A minibinder against a Xanthomonadaceae Cu-Zn superoxide dismutase

The binder covered a patch of strands and loops on a Cu-Zn family superoxide dismutase from Xanthomonadaceae. One side of the patch offered serines and a loop of glycine, threonine and leucine, while the other offered glycines, valines and arginines. All structures here were generated computationally, and the effects on binding were predicted from those interfaces rather than measured.

Target sequence: MLRSFRPALSLLAAALVVGCASAPRPTPAPAAVATPPLAGTGTANAAVANLASASGTLVSGRVMLSPAQGGVRVRGELGGLVRNGTHNLRLHARGDCSAVDAASAGPEYDAQRGAPSQLPDSGERGRILADARGVAVVDLLLPGAVLGGGAPNDVVGRALLVLGATPGAISARVACGVVRIE

Starting binder sequence: GDIVKRYAFIDDSGTINYALKFKDKKALEKMEKYAKKNGYEYYKWKTYEGKKDYYNIMFWKEK

A model of the two together, with the target as the first chain:
Amino acid sequence: MLRSFRPALSLLAAALVVGCASAPRPTPAPAAVATPPLAGTGTANAAVANLASASGTLVSGRVMLSPAQGGVRVRGELGGLVRNGTHNLRLHARGDCSAVDAASAGPEYDAQRGAPSQLPDSGERGRILADARGVAVVDLLLPGAVLGGGAPNDVVGRALLVLGATPGAISARVACGVVRIE
Amino acid sequence: GDIVKRYAFIDDSGTINYALKFKDKKALEKMEKYAKKNGYEYYKWKTYEGKKDYYNIMFWKEK
Repeated sequence: MLRSFRPALSLLAAALVVGCASAPRPTPAPAAVATPPLAGTGTANAAVANLASASGTLVSGRVMLSPAQGGVRVRGELGGLVRNGTHNLRLHARGDCSAVDAASAGPEYDAQRGAPSQLPDSGERGRILADARGVAVVDLLLPGAVLGGGAPNDVVGRALLVLGATPGAISARVACGVVRIE
Repeated sequence: GDIVKRYAFIDDSGTINYALKFKDKKALEKMEKYAKKNGYEYYKWKTYEGKKDYYNIMFWKEK
């Protein structure tokens, strides 16, 4: 019973290996596909995320995104939050809010690095404070982000999620919206 | 009528919070009238979800 293994696979082999007696000379290494560089400037001046409720809650709202010094500014309003509670608004890798619990949006994304976040969920990134009405006025910076153009730090087409109230519900996803150019 | 979704939770102060989502603005306005008449505090907001507008209200009564 042969267990197949796939060690690190090179991207482009210019030739099929014709497996003779198998003392093969190495094929030339495929050209490294460089990770696209982070962009200094995006191609768009505005985007929107309409945040729909997730996980059976009624947390929802709308935020506008715009270029700012040092990244992308996120401004708007959310309702249905825990009154006087602390929540977090976070960027996630995939613009896919289709799961009931928004798990379809994938991992938290670090736009400044252009890669999934390596930080623990317990950090205060994206902290928003709900007032006595359960309303948060959102005014946040996504550091190092850009709007449009498709670079790894481009946030268009990714998701913004609202997490449950800290400390007890930080792992819950209570709203989700895809960042779209309007 | 016309409640699309309802949700309730108890906040840290022990107050029950009720949230309702409506398709119809007039149904929201009837709920707002009810909340005012019965001494509830409330907040209402409009959202755009799944290519449709919704009218939301959360209401509660302070102890």

The 63-residue binder met the target with four strands. On its first two, K5, Y7, A19 and K21 gathered around the target's G56 to L58 loop, and F9 rested on target V82. Along the third, Y43, W45, T47, Y48 and E49 spanned the surface from target R133 to N50 and A52. Binder D11, M58, W60 and E62 surrounded target R83. Each candidate was made from the running best and compared with it, and all mutations were in the binder.

At a first look, K21R seemed to help predicted binding. The lysine, on the second strand, had only leaned against target L58. Arginine kept that contact and added hydrogen bonds to target S53 and S60, while binder E49 gained one to the backbone of S53. The broad guanidinium group suits serine hydroxyls, and these new polar links probably explained the gain. K21R was carried forward.

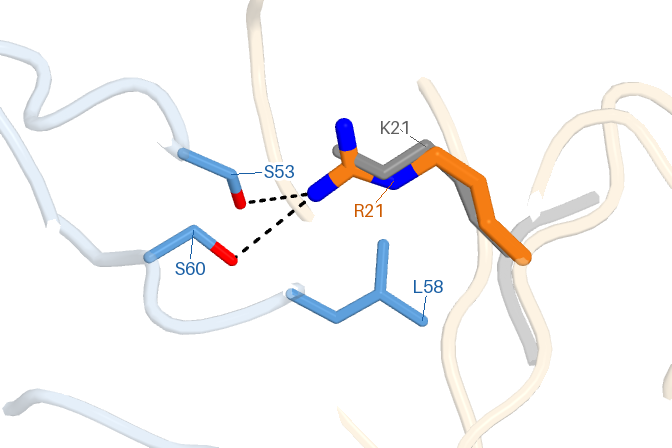
K21R is shown with the old side chain in gray, the new one in orange, and target S53, L58 and S60 in blue. Throughout, dashed lines are the polar contacts of just the one model drawn; a bond that most other predictions lack is treated as absent in the text.

Binding was computed for the F9Y variant, and the result was parity with the running best. Either ring at this first-strand position lay against target V82. Tyrosine added a hydrogen bond to the backbone of target R83, but binder M58 lost its contact with target G80, which may have offset it. F9 stayed.

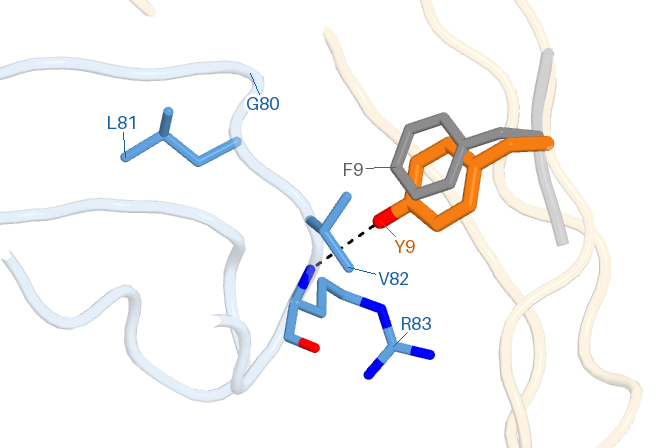
F9Y is shown beside target G80, L81, V82 and R83.

Under Y43E, predicted binding was preserved. The third-strand tyrosine had hydrogen-bonded to target E77 and lain against target R133 and V135. Glutamate kept the packing and traded the E77 bond for a salt bridge with R133. The backbone of binder Y42 also bonded to R133, and binder W45 reached target L58. The two arrangements appeared to be of similar worth, and Y43 was retained.

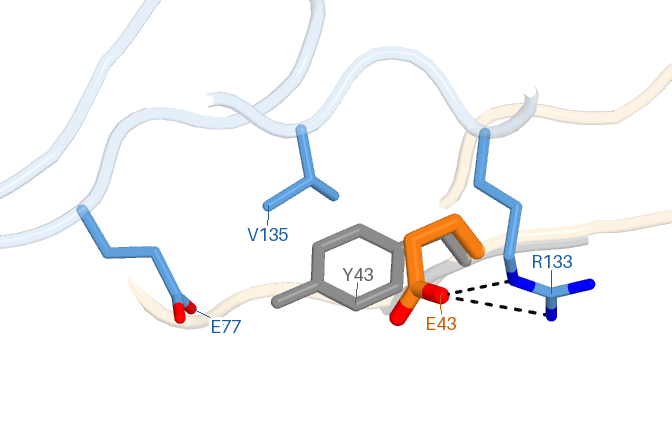
Y43E is shown with target E77, R133 and V135.

E62R seemed neutral for modelled binding. It replaced a binder loop's salt bridge to target R83 with a positive charge close to that same arginine. Such a reversal would normally be unfavorable, so the salt bridge probably contributed little. The mutation was not kept.

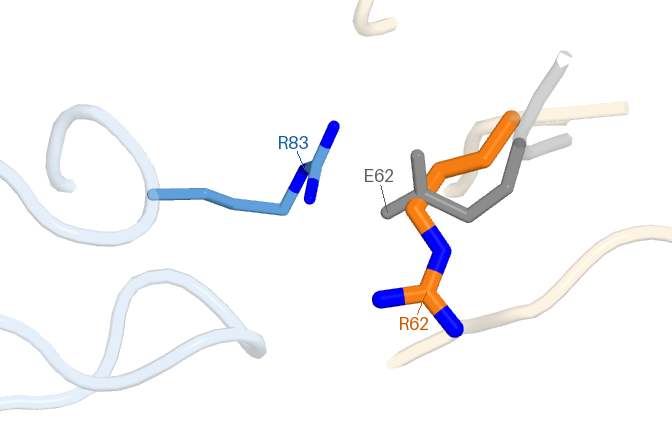
E62R is shown next to target R83.

For the Y7H variant, the prediction was a gain in binding over the running best. Tyrosine on the first strand had rested against target T57 and L58. The smaller histidine sat against target G56 and T57 and hydrogen-bonded to the G56 backbone. Glycine leaves its backbone accessible, and a polar bond there was plausibly worth more than the ring's contact with leucine. Y7H joined K21R in the running best.

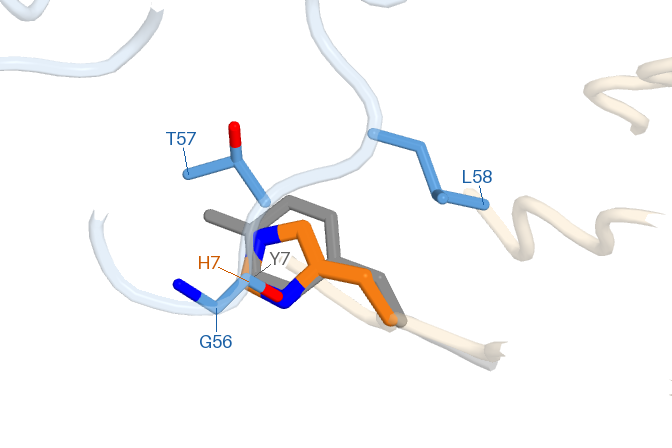
Y7H is shown against target G56, T57 and L58.

With H7Y, F9L, Y43E and E62Q together, predicted binding was impaired. Tyrosine at position 7 regained target L58 but gave up the backbone bond to target G56, and leucine at 9 still touched target V82. Glutamate at 43 again exchanged the bond to target E77 for a salt bridge with target R133, while glutamine at 62 lost hold of target R83. Undoing the helpful histidine was a likely contributor, although the combination did not isolate it. The candidate was dropped.

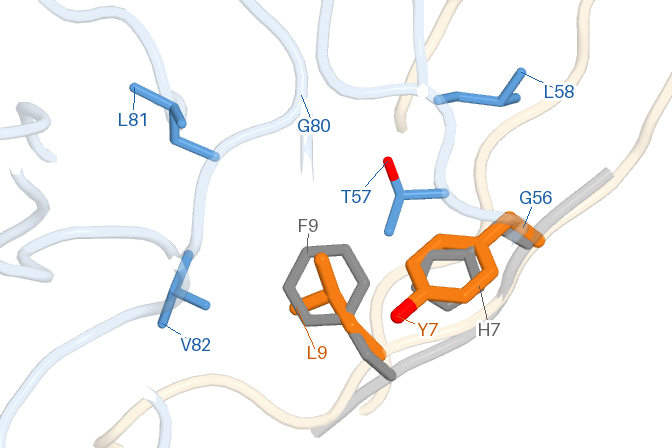
H7Y and F9L are shown with target G56 to L58 and G80 to V82.

A check of T15W suggested that it hurt predicted binding. Threonine on the second strand had only grazed target R83, whereas tryptophan lay against it. An indole often pairs well with arginine, so the contacts did not explain the loss. T15 stayed.

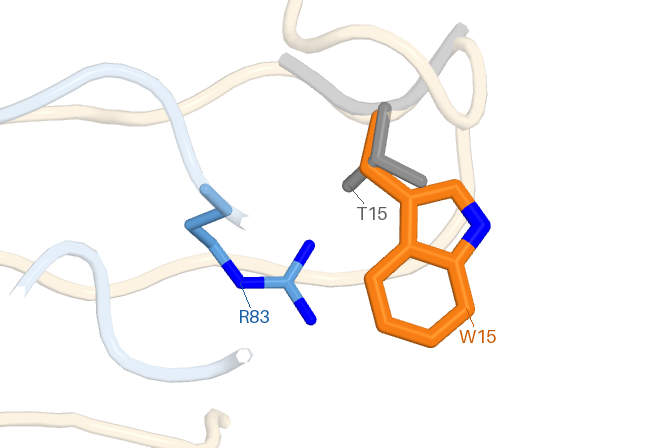
T15W is shown beside target R83.

Binding was modelled for the E62D variant and came out level with the running best. Aspartate is shorter by a methylene group, but it kept the negative charge and the loop's salt bridge to target R83. The running best was unchanged.

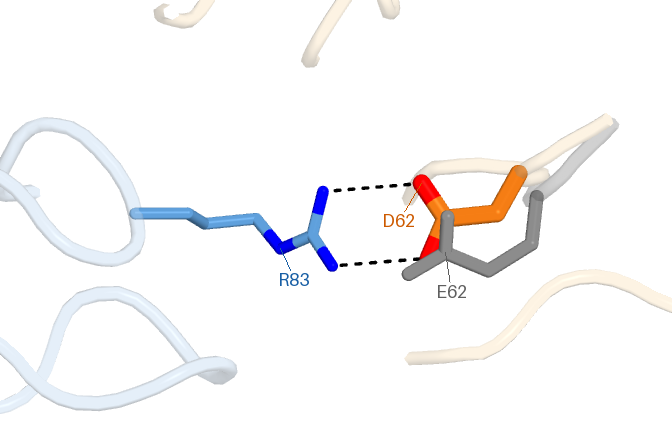
E62D is shown with target R83.

Under K5Q, D12L, T47S and E62D together, predicted binding was improved. On the first strand, glutamine at 5 kept the lysine's contact with target L58 and added a hydrogen bond to the backbone of target T57. In a binder loop, aspartate at 12 had only brushed target V82 and G85, whereas leucine settled against V82, a natural nonpolar pairing. Serine at 47, on the third strand, largely withdrew from target S60, and binder W45 gained a bond to that residue's backbone. Aspartate at 62 kept the salt bridge to target R83. E62D had been neutral alone, but the credit could not be divided among the others. All four were carried forward.

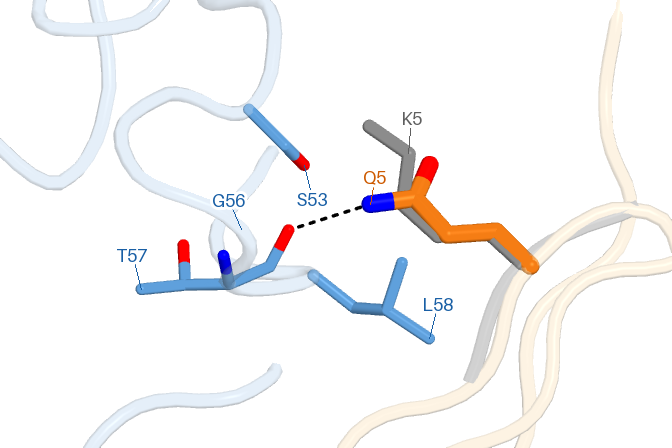
K5Q is shown with target S53, G56, T57 and L58.

The combination of Q5K, H7R, R21K and D62E seemed to leave computed binding about where it was. Lysine at 5 lost the bond to target T57, while arginine at 7 left T57 but still bonded to the backbone of target G56. Lysine at 21 lost target S60 and L58 yet, unlike the starting lysine, bonded to target S53. Glutamate at 62 still paired with target R83. The surviving bonds to G56 and S53 may explain why replacing earlier improvements cost so little. None of these mutations was adopted.

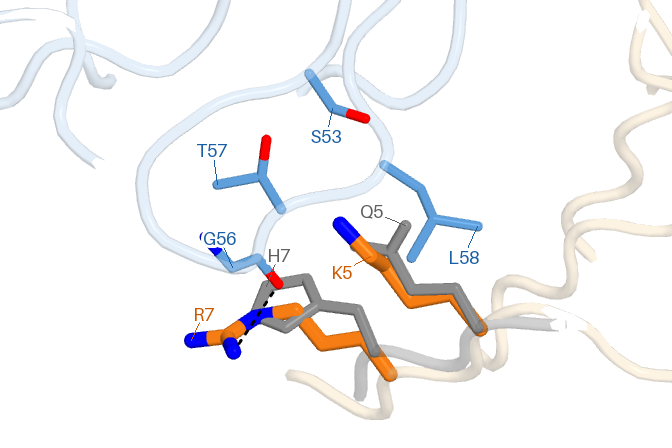
Q5K and H7R are shown near target S53, G56, T57 and L58.

When binding was computed for L20V, the result was a tie with the running best. Both leucine and valine at this second-strand position made only glancing contact with target L58, so the interface had little to gain or lose. L20 remained.

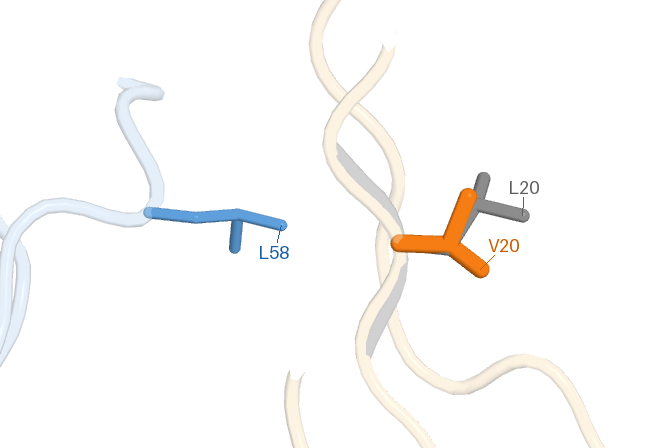
L20V is shown near target L58.

Predicted binding held steady under D62T. Threonine gave up the salt bridge and scarcely reached target R83, a further sign that this loop's charge mattered little. D62 was retained.

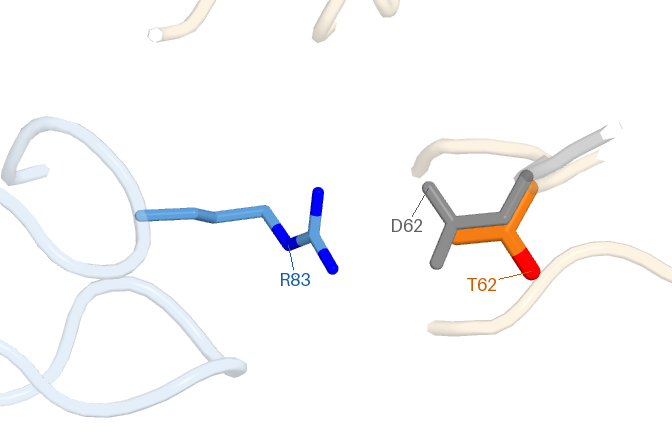
D62T is shown beside target R83.

On inspection, L12Y seemed neutral for predicted binding. Tyrosine kept the leucine's contact with target V82, extended to target G85 and P167, and hydrogen-bonded to the backbone of target A165. The wider footprint brought no clear advantage, perhaps because covering V82 was all this loop position needed to do. L12 stayed.

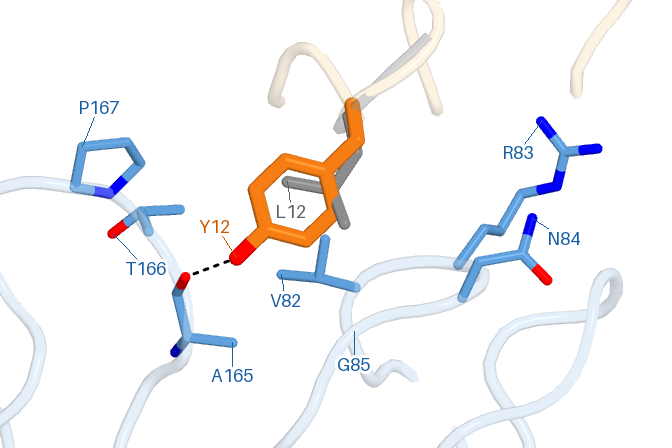
L12Y is shown with target V82 to G85 and A165 to P167.

Binding was evaluated for the I16T variant, and the prediction was parity with the running best. Neither the nonpolar isoleucine nor the more polar threonine made lasting contact with the target from this second-strand position. The mutation was set aside.

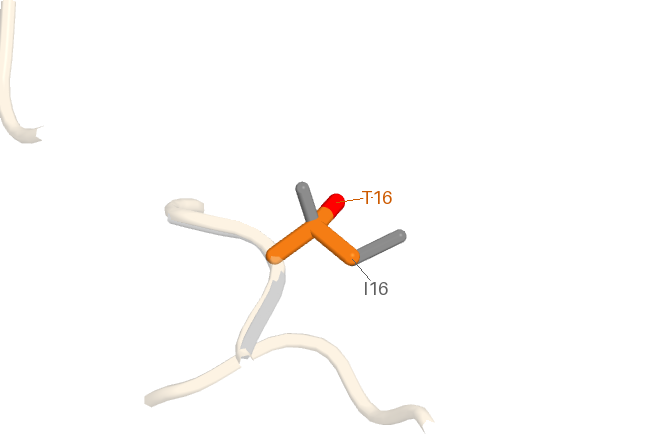
I16T is shown with no target residue close enough to be drawn.

Modelled binding was maintained under D62Q. The salt bridge to target R83 disappeared, and glutamine found no stable partner in its place. This suggested that glutamine at 62 had not driven the loss in the earlier combination that contained it. The running best kept D62.

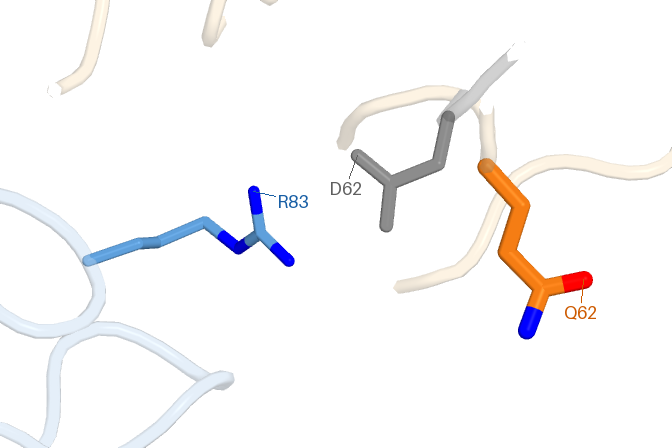
D62Q is shown with target R83.

Taken together, Q5R, D11S, S47N and E49D seemed to hurt predicted binding. Arginine at 5 preserved the contacts with target T57 and L58, and asparagine at 47 pressed against target S60. Serine at 11, however, lost the first strand's salt bridge to target R83. On the third strand, the shorter aspartate at 49 lost the hydrogen bonds to target S53 and hardly reached target A52.

The surroundings shifted too. Binder W45 lost its bond to the backbone of target S60, and binder Y48 left target N50. In return, binder N17 bonded to target R83, and binder R21 and W45 made new contacts with target L58. The lost polar contacts at 11 and 49 were plausible causes of the decline, but neither mutation was tested alone. The candidate was dropped.

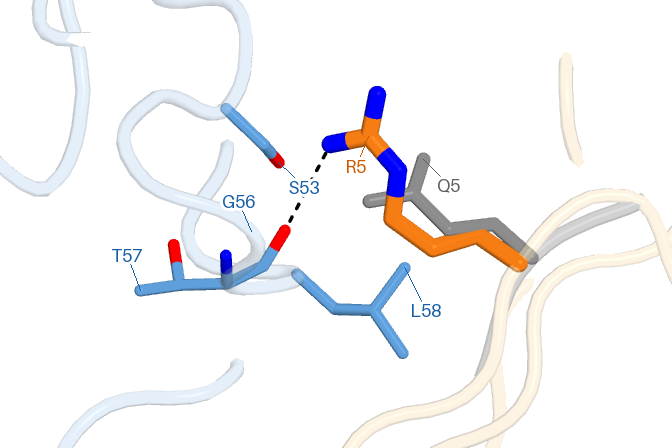
Q5R is shown alongside target S53, G56, T57 and L58.

For the Q5E variant, computed binding was on a par with the running best. Glutamate stayed against target L58 but lacked glutamine's amide donor and lost the bond to the backbone of target T57. That bond therefore appeared dispensable. Q5 was retained.

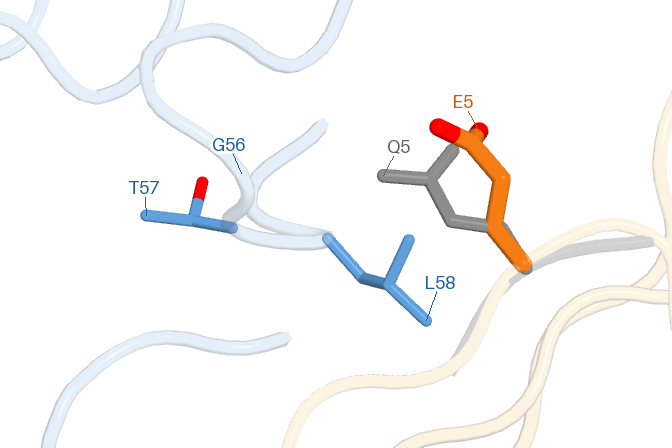
Q5E is shown with target G56, T57 and L58.

The best design overall carried K5Q, Y7H, D12L, K21R, T47S and E62D. Its predicted binding was far better than that of the starting design, and its interface was modelled with confidence.

Final binder sequence: GDIVQRHAFIDLSGTINYALRFKDKKALEKMEKYAKKNGYEYYKWKSYEGKKDYYNIMFWKDK

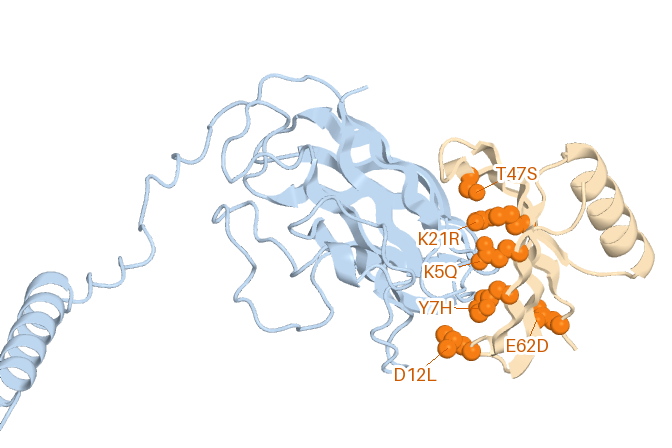
The final complex is shown with the target in pale blue, the binder in pale orange, and the side chains that differ from the start as orange spheres.

The predictions favored a binder that made hydrogen bonds in and around the target's G56 to L58 loop. The clearest cases were arginine at binder position 21, reaching target S53 and S60, and histidine at 7, reaching the backbone of target G56. Lysine at 21 and arginine at 7 were tolerated in a combination that kept bonds to S53 and G56. Target V82 was suited by phenylalanine or tyrosine at 9 and leucine or tyrosine at 12, and target R133 by tyrosine or glutamate at 43. Binder W45, Y48, M58 and W60 supplied much of the remaining packing, although they were never varied.

The predictions also favored keeping an acid at 11 for target R83 and the full reach of glutamate at 49 for target S53, with the caution that these were changed only in combination. Position 62 accepted acidic, neutral and basic side chains, position 5 accepted several long polar ones, and the mutations at 16 and 20 made little difference. The changes to avoid were tryptophan at 15, a return to tyrosine at 7, and the combination that shortened the side chains at 11 and 49.